# Editing a nanobody against an Ectothiorhodospira PBP domain-containing protein

The target was a PBP domain-containing protein from Ectothiorhodospira, possibly represented by a single domain.

Target sequence: MEGNDRFFRELKAAGRACLLLATLFVAPSVNAAPPPVVIAHESLPDNAITLPMLRAIFSMRLQSLQGERLTVFVLDSRHPDHEAFSKEVLGVFPYQLQNAWNRVIFSGTGRGPVTVESSQEMLRRVSQTPGGVGYVTGPVDHPGVRVISMEAGR

Starting nanobody sequence: EVQLVESGGGLVQPGGSLRLSCAASGFSLSSSYEIGWVRRAPGKGEELVAYLFIDFGLTDYADSVKGRFTISADISKNTAYLQMNSLRVEDTAVYYCAKLSDDADLDFSHWGQGTLVTVSS

Predicted structure:
């Protein structure tokens, strides 16, 4: 009788451990998606870019680089990859970018970014456009497209 | 405190020239990434006419002023400039010197009081 009580207490403890393990199983441990990367047409310089410079480019404050006109491609503001790029790379919310674009459009100084429908379209348009700049969330293996390096410590 | 003081505005005939100055205090231009000249014309919104990315010496201009306006800075005087040549009536506006926030804001956060430029016969 006493040996059975100890046995059942140990089984209850093992059962709690299994439940904790099962709880961990039910909450799947997934690797995070690859972080978004900045891509550019191969004609752009192969220099590292600072976070302030990226913000200036994607907010349309900086519309040329070393004499080359930039063409900025973005996904729709509600697209998950656009949200990830805005928050994880630029450190801003999508609405802050939209507000910056609206100011450029109102001023008549330039155009807003060019909206594309998908990462495949992004890669294609950037590869075909000298001065093209965009972003993708997946690995980049596309002719005519370069990944832009970010400066460390940003 | 961050302060920007514009000067050099005035009345000028079409085809004339002006040089605007922006004296900065409370920060160093050598430590700022971005400074711009923004104008507000009657009946129009704000227009970024000239932009300087100081650390890299990169400049950009609105299409309406490209080839006529030149932004520069003198770090030793902590002063930015806008050289305006071949002025037109449509360049009539209040001109502001503007600095981006040090934070992750995408907007110009510090402005001077502005200097009026009037281009008129």
């Amino acid at each position: 009788m006493e040996g059975n009580d100890r046995f059942f207490r140990e089984l209850k403890a093992a059962g709690r451990a299994c439940l904790l393990l099962a709880t961990l199983f039910v909450a799947p441990s997934v690797n995070a998606a690859p972080p978004p990367v900045v891509i550019a047409h191969e004609s752009l310089p192969d220099n590292a870019i600072t976070l302030p410079m990226l913000r200036a480019i994607f907010s349309m404050r900086l519309q040329s680089l070393q004499g080359e006109r930039l063409t900025v491609f973005v996904l729709d503001s509600r697209h998950p990859d656009h949200e990830a790029f805005s928050k994880e790379v630029l450190g801003v919310f999508p609405y802050q970018l939209q507000n910056a674009w609206n100011r450029v459009i109102f001023s008549g100084t330039g155009r807003g970014p060019v909206t594309v429908e998908s990462s495949q379209e992004m890669l294609r348009r950037v590869s075909q456009t000298p001065g093209g700049v965009g972003y993708v969330t997946g690995p980049v293996d596309h002719p005519g497209v370069r990944v832009i390096s970010m400066e460390a410590g940003r | 405190e961050v302060q920007l003081v514009e000067s050099g505005g005035g009345l000028v005939q079409p085809g004339g020239s002006l040089r605007l100055s922006c004296a900065a205090s409370g920060f160093s231009l050598s430590s700022s990434y971005e400074i711009g000249w923004v104008r507000r014309a009657p009946g129009k919104g704000e227009e970024l006419v000239a932009y300087l990315f100081i650390d890299f010496g990169l400049t950009d201009y609105a299409d309406s002023v490209k080839g006529r306006f030149t932004i520069s800075a003198d770090i030793s005087k902590n002063t930015a400039y806008l050289q305006m040549n071949s002025l037109r009536v449509e360049d009539t506006a209040v001109y502001y010197c503007a600095k981006l926030s040090d934070d992750a804001d995408l907007d110009f956060s510090h402005w001077g009081q502005g200097t009026l430029v009037t281009v008129s016969s």

The site on the target combined helical residues, including P52, M53, Q96 and R103, with loop residues, including R61, L62 and V92. Numbering is sequential along each chain and follows no antibody scheme. All structures and outcomes here were predicted by a model, and none was measured experimentally.

## Trial 1: F53L and F56D

Both edits replaced phenylalanines in the binder's CDR2 loop, where F53 lay against target P52 and M53, and F56 against target T50 and M53. Through these edits, predicted affinity rose, and both were carried forward.

L53 kept the same partners, while D56 hydrogen-bonded to target T50. Binder Y51 also gained contact with target A56, and binder L58 with target L65. Removing the bulky rings may have let the loop settle closer, although neither edit could be credited alone.

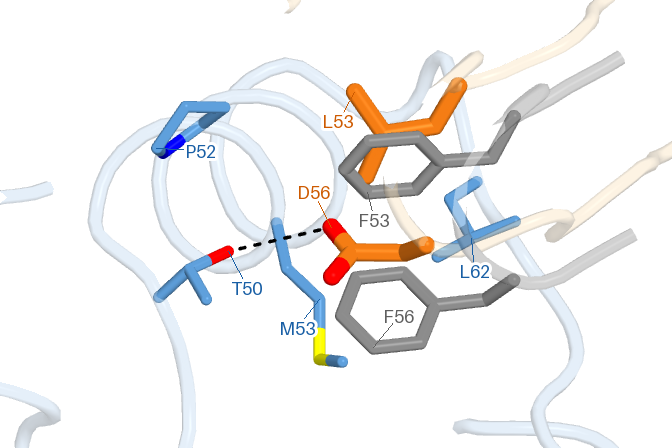
F53L and F56D beside target T50, P52, M53 and L62, with old side chains gray, new ones orange and target residues blue. These views use one predicted model apiece and draw its polar contacts as dashes; the discussion ignores those that don't recur across predictions.

## Trial 2: L53I and F108Y

Binder L53 touched target P52 and M53, whereas F108 in CDR3 had no consistent partner at this stage. With these edits, the binder was predicted to bind far more loosely than the best design so far, and they were discarded.

The model could not place the variant reliably. Either isoleucine's branching or tyrosine's added hydroxyl could have disturbed the fit.

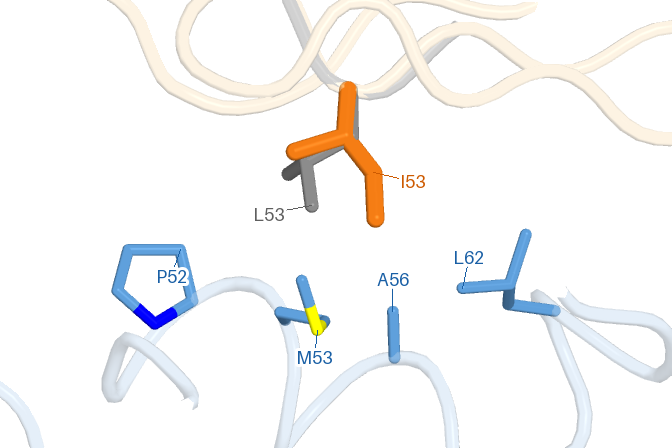
L53I, with the variant laid onto the earlier design's pose, near target P52, M53, A56 and L62.

## Trial 3: L58F and L106I

Binder L58 in CDR2 rested on target M53 and L65. L106 in CDR3 sat among target R55, V92, Q96 and L97, its backbone hydrogen-bonded to target R61. Against the best design so far, the computed outcome was strongly negative for binding, and neither edit was kept.

No dependable binding arrangement emerged. Both replacements were hydrophobic, suggesting that size or shape mattered at one or both positions.

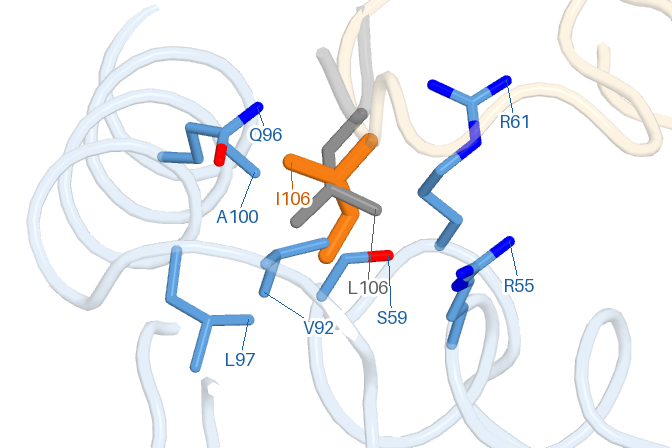
L106I among target R55, S59, R61, V92, Q96, L97 and A100.

## Trial 4: E34V and L58V

Binder E34 in CDR1 formed a salt bridge with target R61, and binder L58 contacted target M53 and L65. The double valine variant was expected to bind far less avidly than the best design so far and was dropped.

Its position on the target was uncertain. Valine cannot form a salt bridge and has less reach than leucine, so either edit could have contributed.

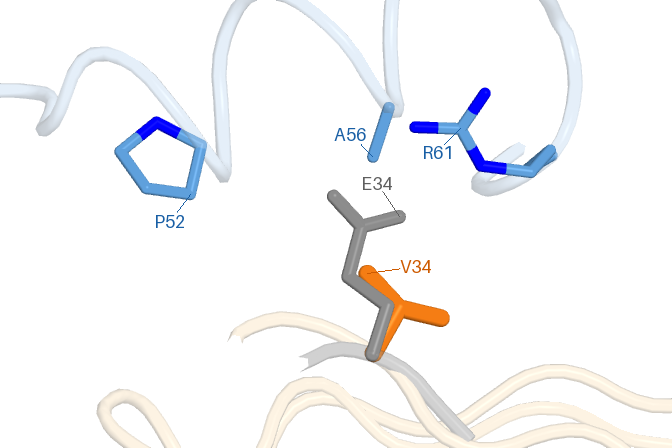
E34V, with the variant laid onto the earlier design's pose, near target P52, A56 and R61.

## Trial 5: E34Q and D105T

These edits neutralized binder E34, the partner of target R61, and D105 in CDR3, which only grazed target Q96. With this modification, predicted affinity fell sharply, and the best design so far stood.

The complex could not be modelled with confidence. Glutamine preserves glutamate's size without its charge, so both trials at position 34 were consistent with a need for the salt bridge, although neither isolated it.

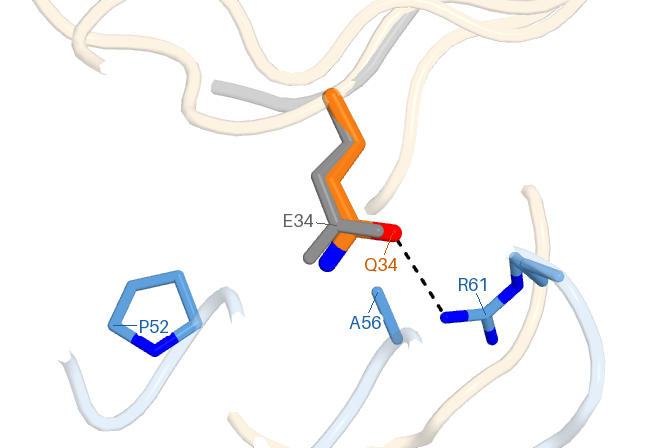
E34Q beside target P52, A56 and R61.

## Trial 6: L58I and A104R

Binder L58 lay against target M53 and L65, while A104 in CDR3 made a backbone hydrogen bond to target Q96. For this pair, the prediction was tighter binding, and both edits joined the best design so far.

I58 retained its predecessor's partners and added target L62. R104 only brushed target R55, G91, V92 and Q96. Isoleucine may have fitted the hydrophobic patch better than leucine, but its effect could not be separated from that of the arginine.

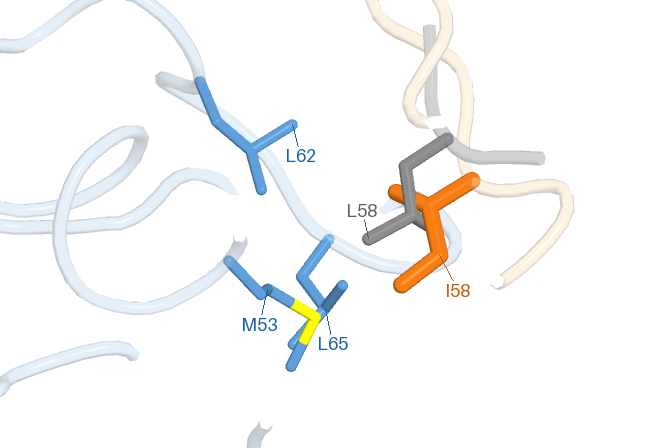
L58I beside target M53, L62 and L65.

## Trial 7: Y33K

Binder Y33 in CDR1 had no persistent contact with the target. Compared with the best design so far, the computed effect of Y33K was positive for binding, and the edit was retained.

K33 lay against target P52. Lysine's flexible hydrocarbon stem may have reached the proline ring more readily than the rigid tyrosine could.

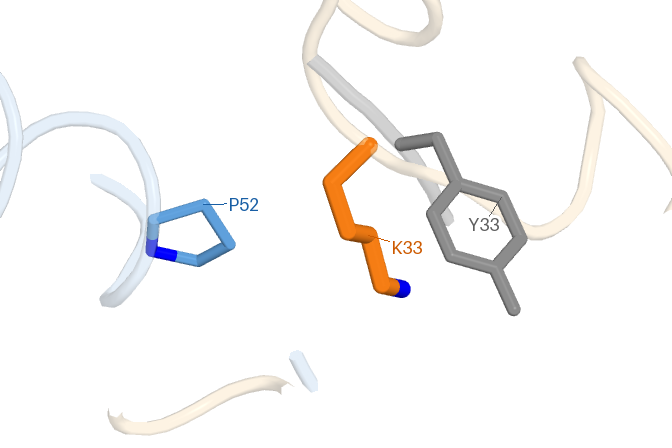
Y33K beside target P52.

## Trial 8: D56M and R104T

In the best design so far, binder D56 only skimmed target T50 and M53, and the backbone of binder R104 hydrogen-bonded to target Q96. The edited variant was expected to bind about as well and was not adopted.

M56 rested on target M53, and T104 preserved the backbone bond. Both positions appeared tolerant, although opposing effects could have cancelled.

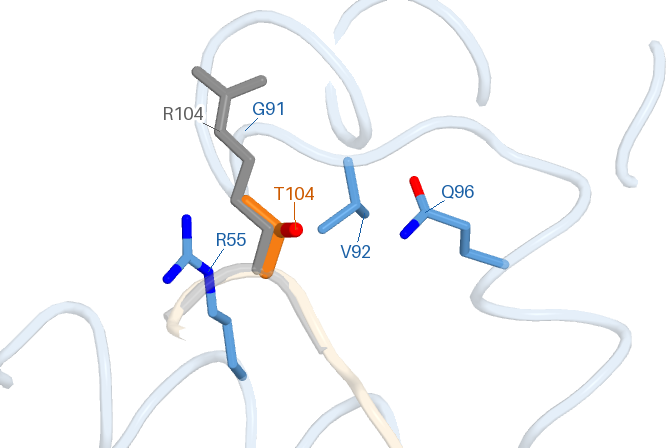
R104T near target R55, G91, V92 and Q96.

## Trial 9: R104K

This edit kept the positive charge of binder R104, whose backbone bonded to target Q96. Through the exchange, predicted affinity held steady, and arginine stayed.

K104 made the same bond, and binder D107 gained contact with target A100. Alanine, arginine, threonine and lysine had all supported this backbone bond, suggesting that the side chain mattered little to it.

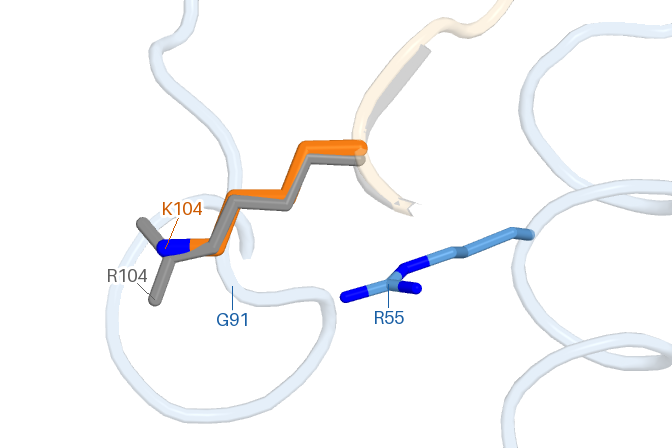
R104K near target R55 and G91.

## Trial 10: L53I

Binder L53, which touched target P52 and M53, was now edited alone. The prediction for L53I was much looser binding than the best design so far, so leucine remained.

I53 touched the same residues, and binder Y51 gained a hydrogen bond to target R61, so the contacts did not explain the loss. Branching next to the backbone may have strained the loop, which could also account for trial 2.

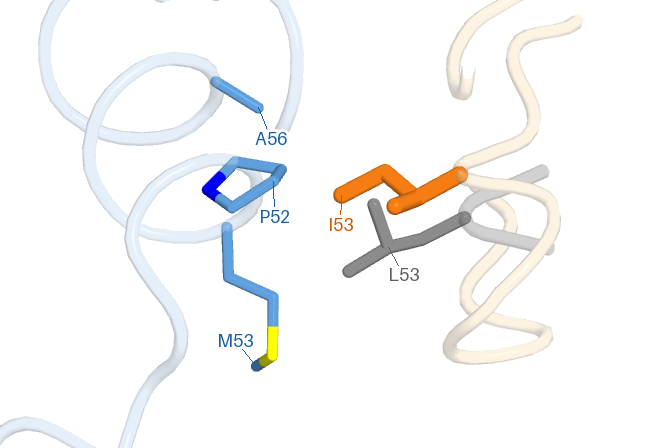
L53I beside target P52, M53 and A56.

## Trial 11: L106H

Binder L106 nestled among target R55, S59, V92, Q96 and L97, with a backbone hydrogen bond to target R61. Relative to the best design so far, L106H was computed to be strongly unfavorable for binding and was rejected.

H106 lost those contacts and merely grazed target N99. The flat, polar ring probably suited this partly hydrophobic pocket poorly.

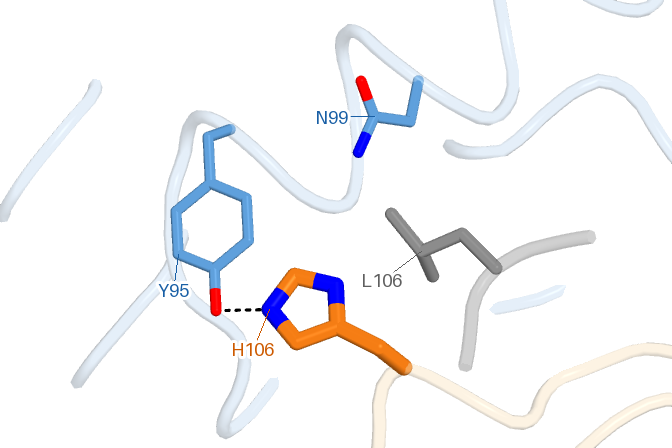
L106H, with the old binder laid onto the new pose, near target Y95 and N99.

## Trial 12: Y51R

Binder Y51 in CDR2 lay against target A56, R61 and L62. The Y51R variant was expected to bind much less avidly than the best design so far and was set aside.

The model found no reliable placement for it. The edit plausibly removed useful aromatic packing while bringing a repelling positive charge near target R61.

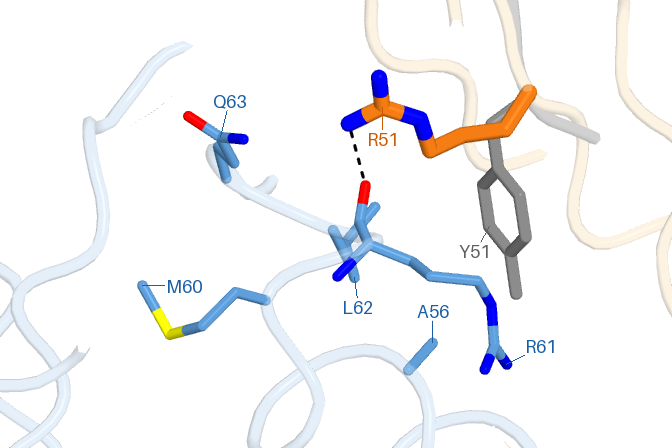
Y51R among target A56, M60, R61, L62 and Q63.

## Trial 13: I58S and L106T

Binder I58 covered target M53, L62 and L65, and binder L106 occupied the pocket around target V92 and L97. With both edited, predicted affinity fell steeply, leaving the best design so far unchanged.

New contacts could not be assigned with confidence. The smaller, polar side chains probably gave up hydrophobic packing, though their separate costs were unknown.

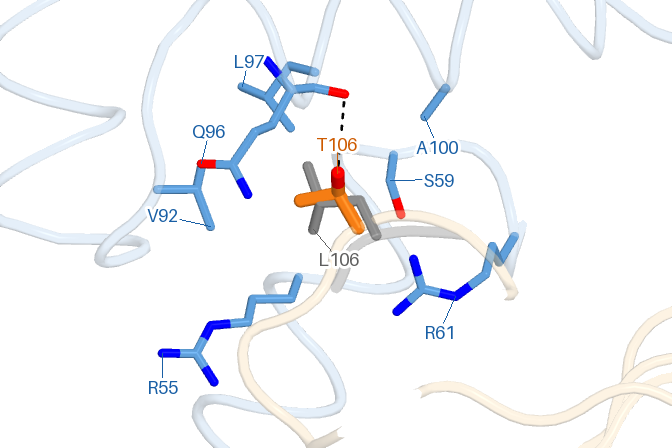
L106T among target R55, S59, R61, V92, Q96, L97 and A100.

## Trial 14: D107N

Binder D107 in CDR3 lay against target R103 and formed a salt bridge with it. For D107N, predicted binding was about level with the best design so far, which kept its aspartate.

N107 touched target A100 and R103 without the salt bridge, while binder Y51 lost contact with target A56. The charge pair appeared dispensable, perhaps because the similarly sized amide preserved local packing.

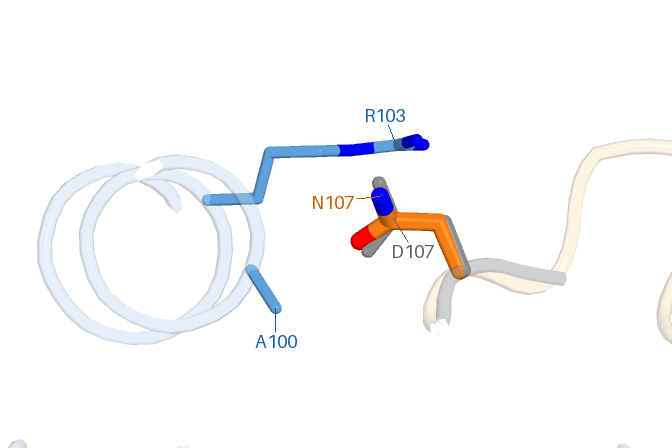
D107N beside target A100 and R103.

## Trial 15: L53T and D107E

Binder L53 contacted target P52 and M53, and binder D107 paired with target R103. Against the best design so far, the computed outcome was strongly negative for binding, and both edits were discarded.

The variant's placement remained unresolved. Threonine branches next to the backbone as isoleucine does, making L53T a plausible cause, but the longer glutamate could also have contributed.

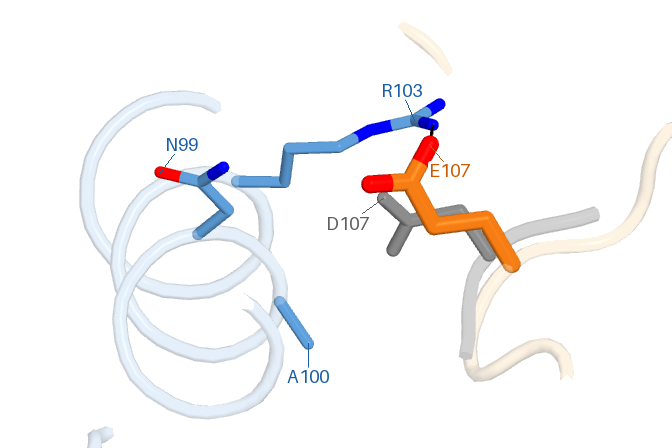
D107E near target N99, A100 and R103.

## The final design

The best design overall came from trial 7 and carried Y33K, F53L, F56D, L58I and A104R. It was predicted to bind far better than the starting nanobody, with moderate confidence in the modelled interface.

Final sequence: EVQLVESGGGLVQPGGSLRLSCAASGFSLSSSKEIGWVRRAPGKGEELVAYLLIDDGITDYADSVKGRFTISADISKNTAYLQMNSLRVEDTAVYYCAKLSDDRDLDFSHWGQGTLVTVSS

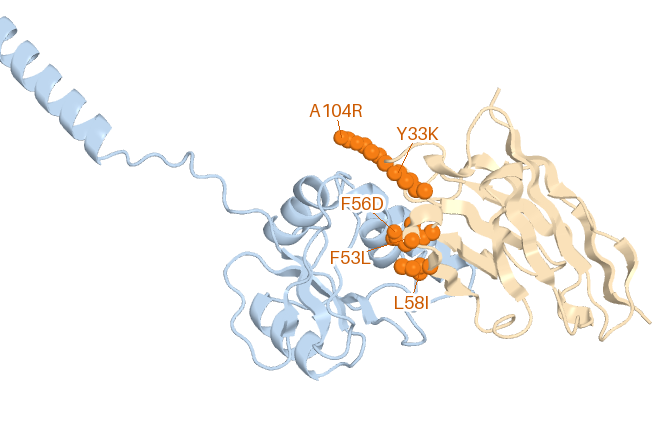
The whole final complex, with the target pale blue, the binder pale orange and side chains that differ from the start as orange spheres.

## What this target wants from a binder

The predictions favored closely fitted hydrophobic side chains: binder L53 against target P52 and M53, binder Y51 against target A56, R61 and L62, and binder L106 in the pocket by target V92 and L97. Single edits supported each of these, along with binder K33 beside target P52.

Paired edits gave less direct support for binder I58 on target M53, L62 and L65, and for an acid at binder position 34 facing target R61. Binder D60 hydrogen-bonded to target Q63 and S64 but was never tested. Binder positions 56 and 104 appeared permissive, and 107 accepted aspartate or asparagine.

On the binder, the predictions disfavored isoleucine at 53, arginine at 51 and histidine at 106. Less certainly, they argued against neutralizing 34, threonine at 53, isoleucine or threonine at 106, and phenylalanine, valine or serine at 58. Hydrophobicity alone was a poor guide: exchanging leucine for isoleucine accompanied a predicted gain at 58 but produced a large predicted loss at 53.